The target was an ArsR family DNA-binding transcriptional regulator from Actinomycetes.

Target sequence: MVLGRWAPLSHPRIEDVALDDLLRALADPTRRAIVRLLIAEGDRPCGTFGLPVAASTLSHHFRALREAGLIRQWDEGRQRMNTLRLDELATRFPGLVENVLDAPD

Starting nanobody, numbered sequentially along the chain: QVKLQQSGGGLVQPGGSLRLSCAASESISGVLASGWYRQAPGNQRELVATIILKRYLNYADSVKGRFTISRDNAKNTVYLQMNNLEPGDTAVYYCNLRQRPRGPETEDYWGQGTQVTVSS

Computed backbone of the complex, before any changes:
């Protein structure tokens, strides 16, 4: 399997996703904003989130979300696409992501 | 299948107000997102306002302070109150619901569209 230009995109299996890693990934307002946009508008490329942070900082956030098991990424041409693994996470952590994101900032 | 019936809209002078309604055929209390998009001739559809989950509000910069999104879960209806309308707000407005899939497919529903025209 080759994802994108090389096969470096690693995603934890849903069975291996840890609660602490999910909570740590969501304990950042930029990462919560990314996840909220995926909830509201669906799958989208990394460059389309419109957040006021540098591109290298956004790369760090996407990697943190991917490694925690919150998003799945793949390359489509020159764009890196993102999808929220909401249904997968619901099999082990029903309602967790939604409840965190609905909490007041 | 969720059906969305829009109402409201019409012709208004600059500075005027309109309220759009979008009634859903099923409960909206558990939706992932609900909101409004608009499309002017020659342009792509753009976000106007959304309620993410239960209460997180997201507005396009061009409408902040002038438009207010709300919903009434008992009536399964989403509203857009539009104040201080400008000619640039002229567009067809579409309501949208994004539901959690009940099966393997995405559940993204759109209303039929309502014309809003702001004439100088």
């Amino acid at each position: 399997m080759v994802l994108g230009r090389w096969a470096p995109l690693s995603h934890p299996r849903i069975e291996d996703v840890a609660l602490d890693d999910l909570l740590r990934a969501l304990a950042d307002p930029t990462r919560r904003a990314i996840v909220r946009l995926l909830i509201a508008e669906g799958d989208r490329p990394c460059g389309t989130f419109g957040l006021p942070v540098a591109a290298s900082t956004l790369s760090h956030h996407f990697r943190a979300l991917r490694e925690a098991g919150l998003i799945r990424q793949w390359d489509e041409g020159r764009q890196r696409m993102n999808t929220l693994r909401l249904d997968e996470l619901a099999t082990r952590f029903p309602g967790l992501v939604e409840n965190v994101l609905d909490a007041p900032d | 299948q969720v059906k969305l019936q829009q109402s409201g809209g019409g012709l208004v002078q600059p500075g005027g107000s309109l309220r759009l309604s979008c009634a859903a055929s099923e409960s909206i209390s558990g939706v992932l997102a609900s909101g409004w998009y608009r499309q002017a001739p020659g342009n792509q559809r753009e976000l106007v306002a959304t309620i993410i989950l239960k209460r997180y509000l997201n507005y396009a910069d061009s409408v902040k302070g002038r438009f207010t999104i709300s919903r009434d879960n008992a009536k399964n209806t989403v509203y857009l109150q539009m104040n201080n309308l400008e000619p640039g707000d002229t567009a067809v407005y579409y309501c949208n619901l994004r539901q959690r899939p009940r099966g393997p497919e995405t559940e993204d529903y759109w209303g039929q569209g309502t014309q809003v025209t702001v004439s100088s």

Every structure and binding outcome described here was predicted by computation, not measured.

## Design 1: positions 52 and 100

The first swaps were I to Y at position 52 and R to Y at position 100. In CDR2, I52 had rested against target R36, I39 and A40; in CDR3, R100 had formed a salt bridge with target E98. Together they presumably made the binder far inferior to the incumbent, the starting nanobody. No reliable pose emerged. Crowding at 52 or the missing charge at 100 could have been responsible.

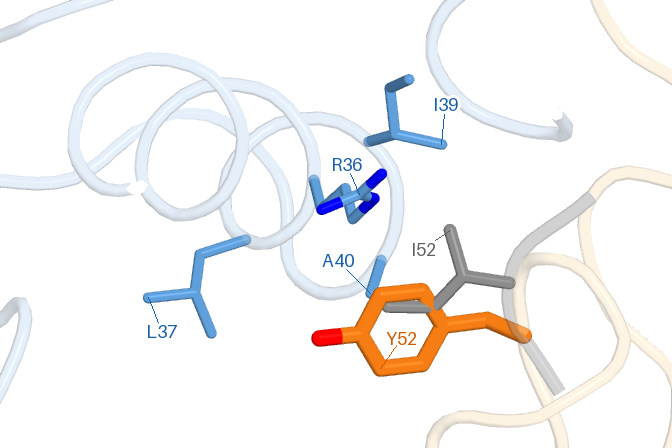
I to Y at position 52 near target R36, I39 and A40, with the old side chain gray, the new one orange and target residues blue. Dashes in these pictures mark polar contacts in a single prediction; the description keeps to bonds found in a majority of the models.

## Design 2: position 54

K to H at position 54 changed a CDR2 residue whose backbone hydrogen-bonded to target D102. Predicted binding was on par with the incumbent, which stayed. Histidine kept that bond, added its own and leaned against D102. The main chain, common to both residues, probably mattered most here.

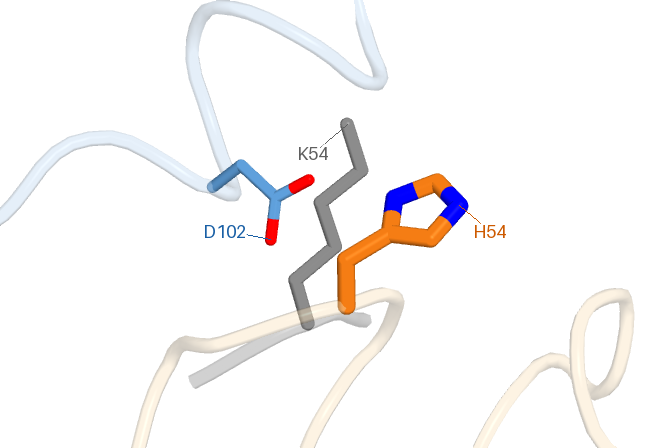
K to H at position 54 beside target D102.

## Design 3: positions 56 and 101

Y to E at position 56 came with P to K at position 101. Y56 had lain against target R36, while P101 only grazed target D87. The pair sharply lowered predicted affinity from the incumbent's baseline. Both new residues kept those contacts, but neither formed a salt bridge despite the complementary charges. Losing the aromatic ring or proline's rigidity may have hurt.

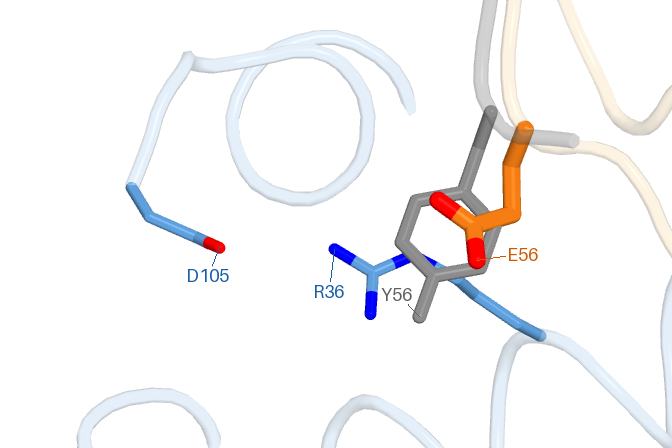
Y to E at position 56 near target R36 and D105.

## Design 4: positions 52 and 56

I to D at position 52 and Y to W at position 56 replaced two residues touching target R36, with I52 also covering I39 and A40. Set against the incumbent, the variant was a much weaker predicted binder. It found no convincing placement. Burying a carboxylate against nonpolar residues would be costly, though the larger ring might also have interfered.

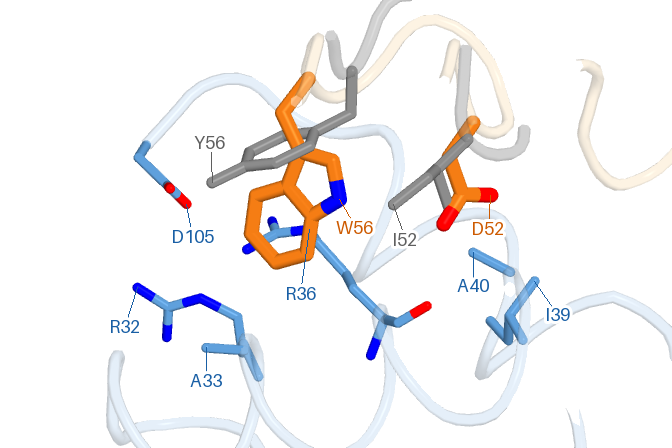
I to D at position 52 and Y to W at position 56, laid onto the earlier pose near target R36, I39, A40 and D105.

## Design 5: positions 52 and 53

Next came I to E at position 52 and L to T at position 53. I52 had sat on target R36, I39 and A40, and L53 on target I39, E98 and L101. Predicted affinity fell steeply relative to the incumbent. The pose was uncertain, plausibly because both swaps put polar groups where hydrocarbon had covered the target.

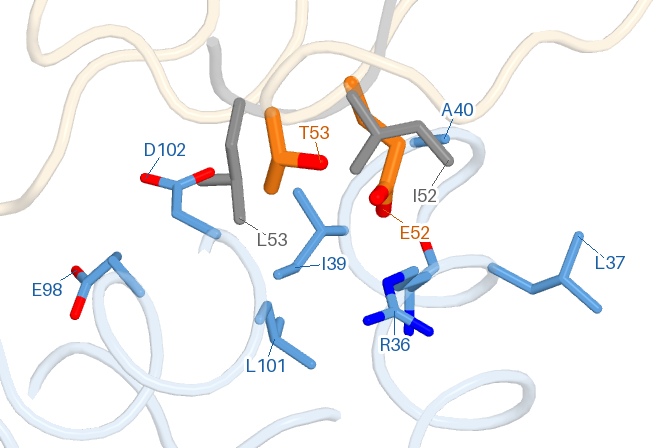
I to E at position 52 and L to T at position 53 near target R36, I39, A40 and L101.

## Design 6: position 53

L to Y at position 53 enlarged the side chain meeting target I39, E98 and L101. It did essentially nothing to predicted binding, and the incumbent stood. Tyrosine retained those neighbors and reached target D102. The site apparently had room for a ring without rewarding it.

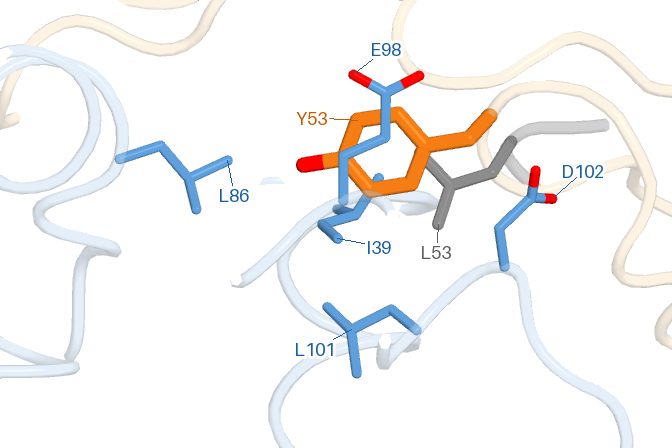
L to Y at position 53 among target I39, E98, L101 and D102.

## Design 7: positions 32 and 33

In CDR1, L to I at position 32 accompanied A to R at position 33. L32 had brushed target I39 and L86, and A33 had sat against target A40. The swaps presumably left the binder far inferior to the incumbent. No dependable complex was obtained. An arginine in a space suited to a methyl group was the likelier culprit, though it was never tried alone.

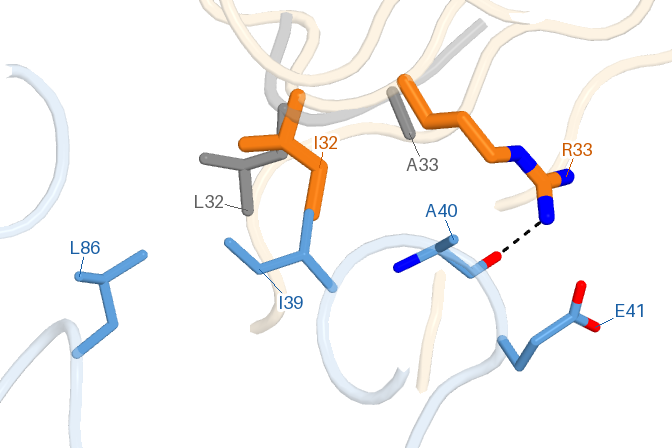
L to I at position 32 and A to R at position 33 near target I39, A40, E41 and L86.

## Design 8: positions 56 and 98

Y to F at position 56 was paired with R to Y at position 98. Y56 had contacted target R36; R98, in CDR3, had hydrogen-bonded to the backbone of target I39 and lain across A40 and E41. Expected binding was much weaker than the incumbent's, and the pose was unresolved. Tyrosine may have been unable to mimic arginine's flexible reach to that backbone, although the hydroxyl lost at 56 could also have counted.

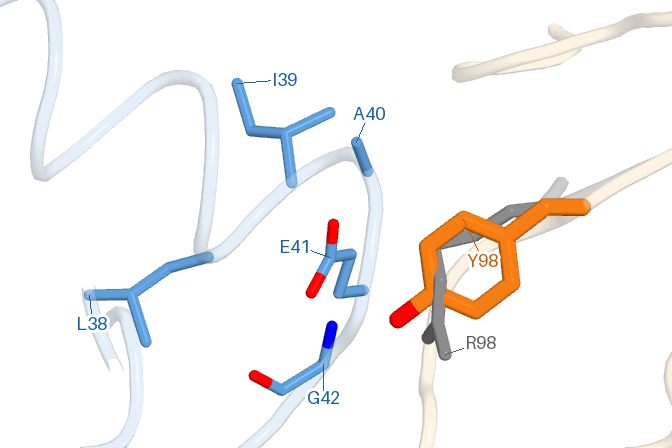
R to Y at position 98 near target I39, A40 and E41.

## Design 9: positions 56 and 100

Y to T at position 56 and R to F at position 100 replaced the ring on target R36 and the salt-bridge partner of target E98. They greatly lowered predicted affinity against the incumbent. No trustworthy pose remained, perhaps because both ends of the contact surface had been disturbed at once.

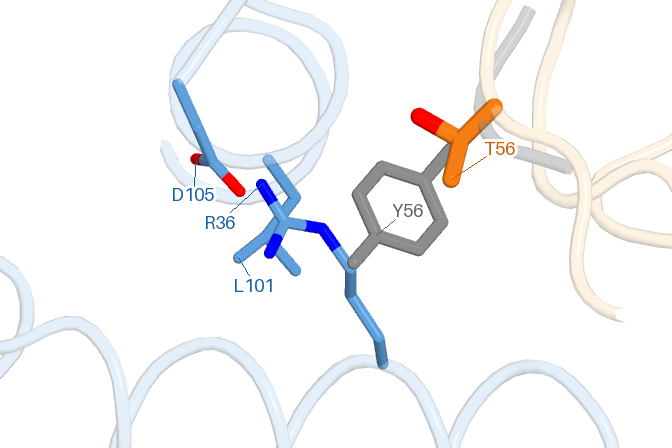
Y to T at position 56, laid onto the earlier pose near target R36, L101 and D105.

## Design 10: position 104

P to Q at position 104 altered a CDR3 residue with no consistent target contact. This variant was a stronger predicted binder and became the incumbent. Q104 merely skimmed target D87, but CDR2 adjusted. Binder Y56 gained a hydrogen bond to target R36, while binder R55 settled against the target's P104 and bonded to the backbone of D102 instead of through its own backbone. Removing proline may have let CDR3 relax and the whole nanobody seat better.

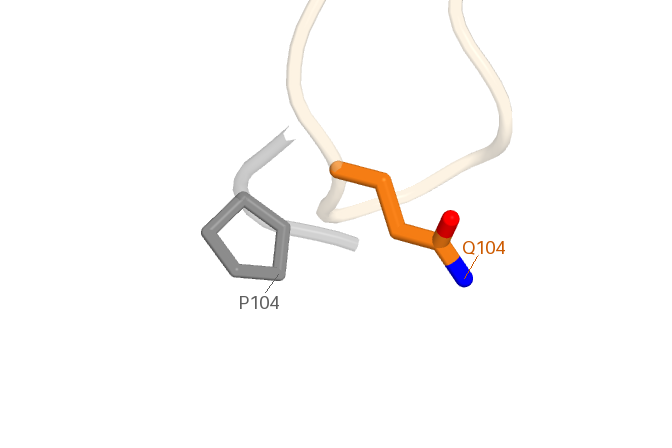
P to Q at position 104, with the old binder laid onto the new pose and no target residue close enough to draw.

## Design 11: positions 52 and 53

I to V at position 52 came with L to F at position 53. I52 had touched target R36, I39 and A40, and L53 now lay on target L101 and D102. Predicted affinity dropped far below the incumbent's. Valine kept the same neighbors and phenylalanine added target I39 and E98, but binder Y56 lost its bond to R36. The contacts explained little; tyrosine's earlier tolerance at 53 cast some suspicion on the shorter valine.

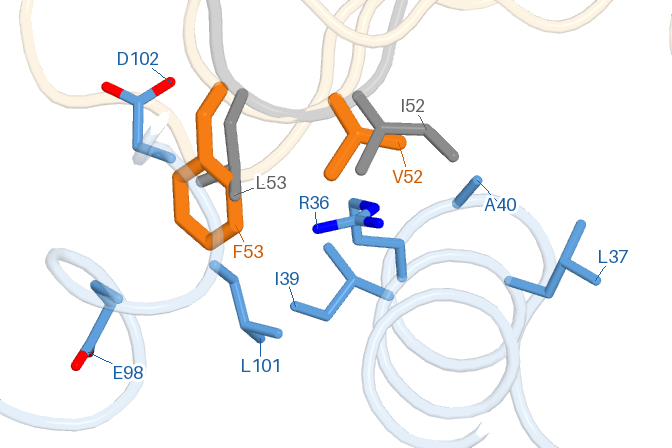
I to V at position 52 and L to F at position 53 near target R36, I39, A40, L101 and D102.

## Design 12: positions 99 and 107

Q to S at position 99 and E to Q at position 107 changed CDR3 residues lacking any steady hold on the target. They improved predicted binding over the incumbent, and both were carried forward. Neither new residue made lasting contact, so the gain had no visible explanation. Altered loop shape, or less negative charge near an acidic target surface, was conceivable.

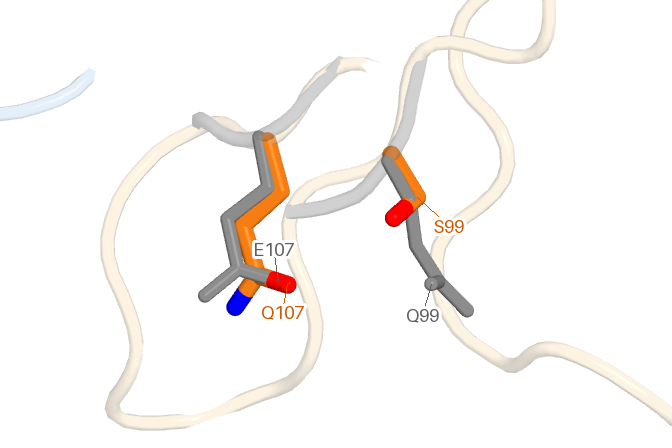
Q to S at position 99 and E to Q at position 107, with no target residue close enough to draw.

## Design 13: positions 58 and 108

N to Y at position 58 was combined with D to T at position 108. N58, in CDR2, had only glanced off target L37 and E41, and D108 had no persistent contact. The pair presumably made the binder superior to the incumbent, which it replaced. Y58 rested on target L37, binder Y37 and I52 gained contact with target E41 and I39 respectively, and T108 stayed clear. Covering a leucine with a ring made chemical sense, but removing another negative charge may have contributed.

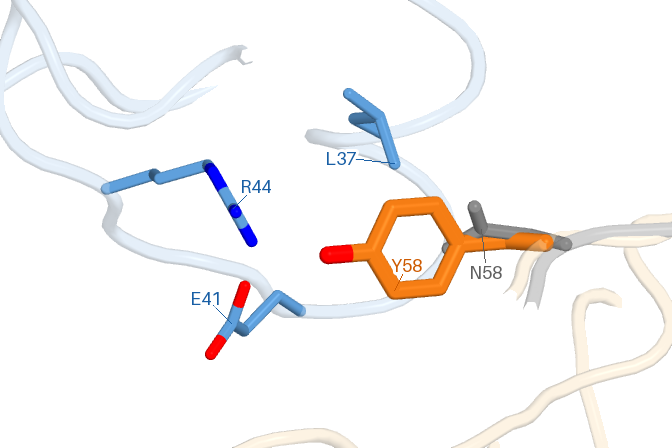
N to Y at position 58 near target L37, E41 and R44.

## Design 14: positions 53 and 108

L to G at position 53 came with T to S at position 108. L53 had nestled against target E98, L101 and D102; T108 had no regular partner. The variant showed weaker predicted binding than the incumbent and was dropped. Glycine scarcely reached D102, S108 remained free, and binder L32 lost target I39 and L86. The missing nonpolar bulk at 53 was the probable cause.

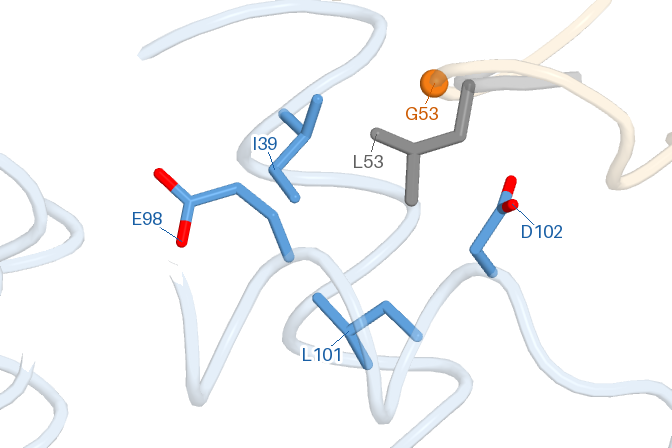
L to G at position 53 near target I39, E98, L101 and D102.

## Design 15: positions 100 and 106

The swaps were R to K at position 100 and T to Y at position 106. R100 had paired with target E98 and lain on L86, while T106 had hydrogen-bonded to target D87 through both backbone and side chain. Predicted affinity fell far below the incumbent's baseline. Lysine paired with D87 instead, and tyrosine made only faint contact with L86 and D87. Keeping the positive charge apparently could not preserve this network, though either swap might have broken it.

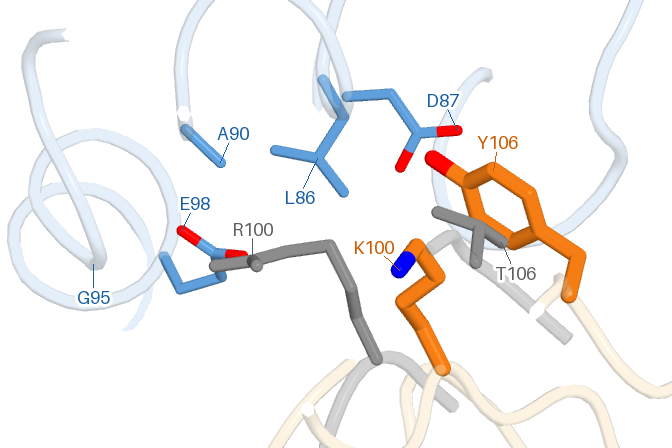
R to K at position 100 and T to Y at position 106 near target L86, D87 and E98.

## Design 16: position 56

Y to S at position 56 removed a ring that lay against target R36 and D102, with hydrogen bonds to R36 and the backbone of A103 and D105. Set against the incumbent, this was a weaker predicted binder, and it was not kept. Serine managed only a bond to the backbone of target L101. It was probably too short to bridge the R36 helix and the target's tail.

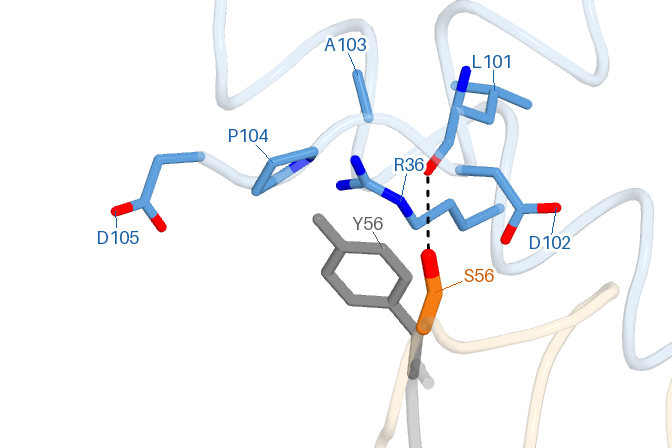
Y to S at position 56 near target R36, L101, D102, A103 and D105.

## Design 17: positions 55 and 105

R to S at position 55 accompanied E to P at position 105. R55 had bonded to the backbone of target D102 and touched target P104; E105 had pressed against the like-charged target D87. Predicted affinity was maintained, so the incumbent remained. Serine bonded to D102 through backbone and side chain, while proline left D87 alone. Any relief of repulsion may have been offset by lost contact.

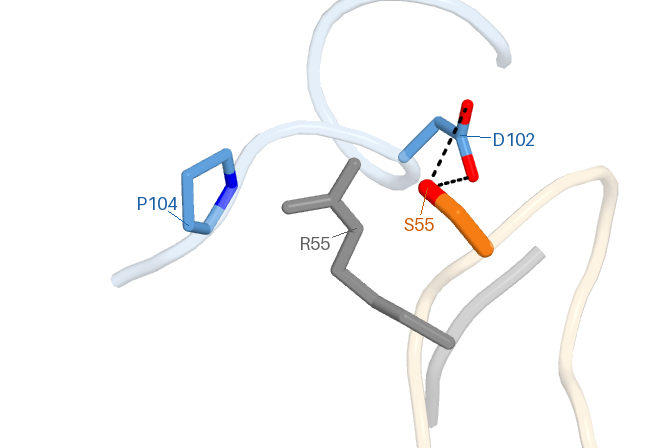
R to S at position 55 near target D102 and P104.

## Design 18: position 55

R to S at position 55 was then made alone, again replacing the arginine on target D102 and P104. It did essentially nothing to predicted binding relative to the incumbent, which stayed. Serine again engaged D102, apparently an adequate substitute. As in design 17, binder Y56 lost its hydrogen bond to target R36 without net cost, suggesting that this bond alone did not explain tyrosine's value.

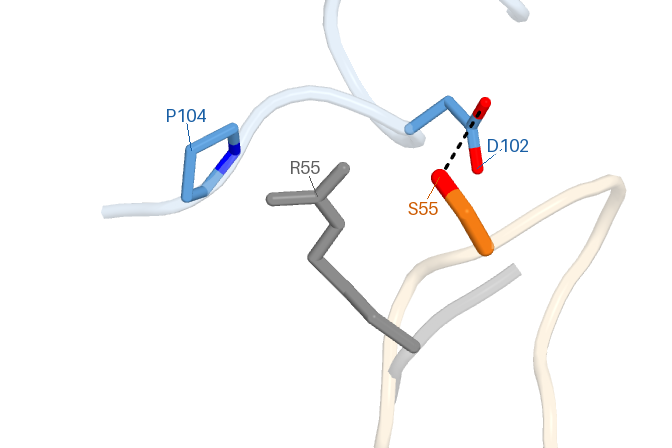
The lone swap of R to S at position 55 beside target D102 and P104.

## What the predictions favored

The best binder was design 13, predicted to bind far better than the start and with a confidently modelled interface. It carried N to Y at position 58, Q to S at position 99, P to Q at position 104, E to Q at position 107 and D to T at position 108.

Final sequence: QVKLQQSGGGLVQPGGSLRLSCAASESISGVLASGWYRQAPGNQRELVATIILKRYLYYADSVKGRFTISRDNAKNTVYLQMNNLEPGDTAVYYCNLRSRPRGQETQTYWGQGTQVTVSS

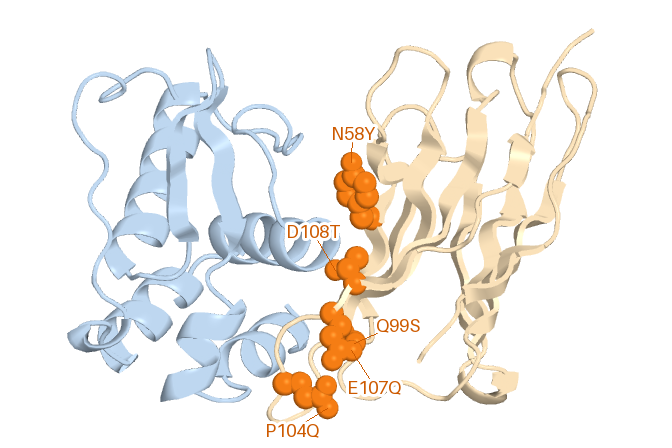
The final complex, with the target pale blue, the binder pale orange and side chains that differ from the start as orange spheres.

On the target helix running from R36 to E41, the predictions favored close, largely nonpolar cover: a small residue at binder position 33, isoleucine at 52 and tyrosine at 58, with arginine at 98 reaching the backbone of target I39. Toward the target's tail, they favored leucine or tyrosine at 53 and tyrosine at 56. Positions 54 and 55 were more forgiving, accepting histidine and serine respectively while still hydrogen-bonding to target D102. In CDR3, the preferred arrangement had arginine at 100 facing target E98 and threonine at 106 on target D87, with glutamine over proline at 104 and, tentatively, uncharged residues at 107 and 108.

The predictions argued against shrinking binder position 56 or stripping the side chain from 53. Every design that replaced A33, I52, R98, R100 or T106 also fared much worse, but each carried a second swap, so the case for keeping any one of them remained an inference.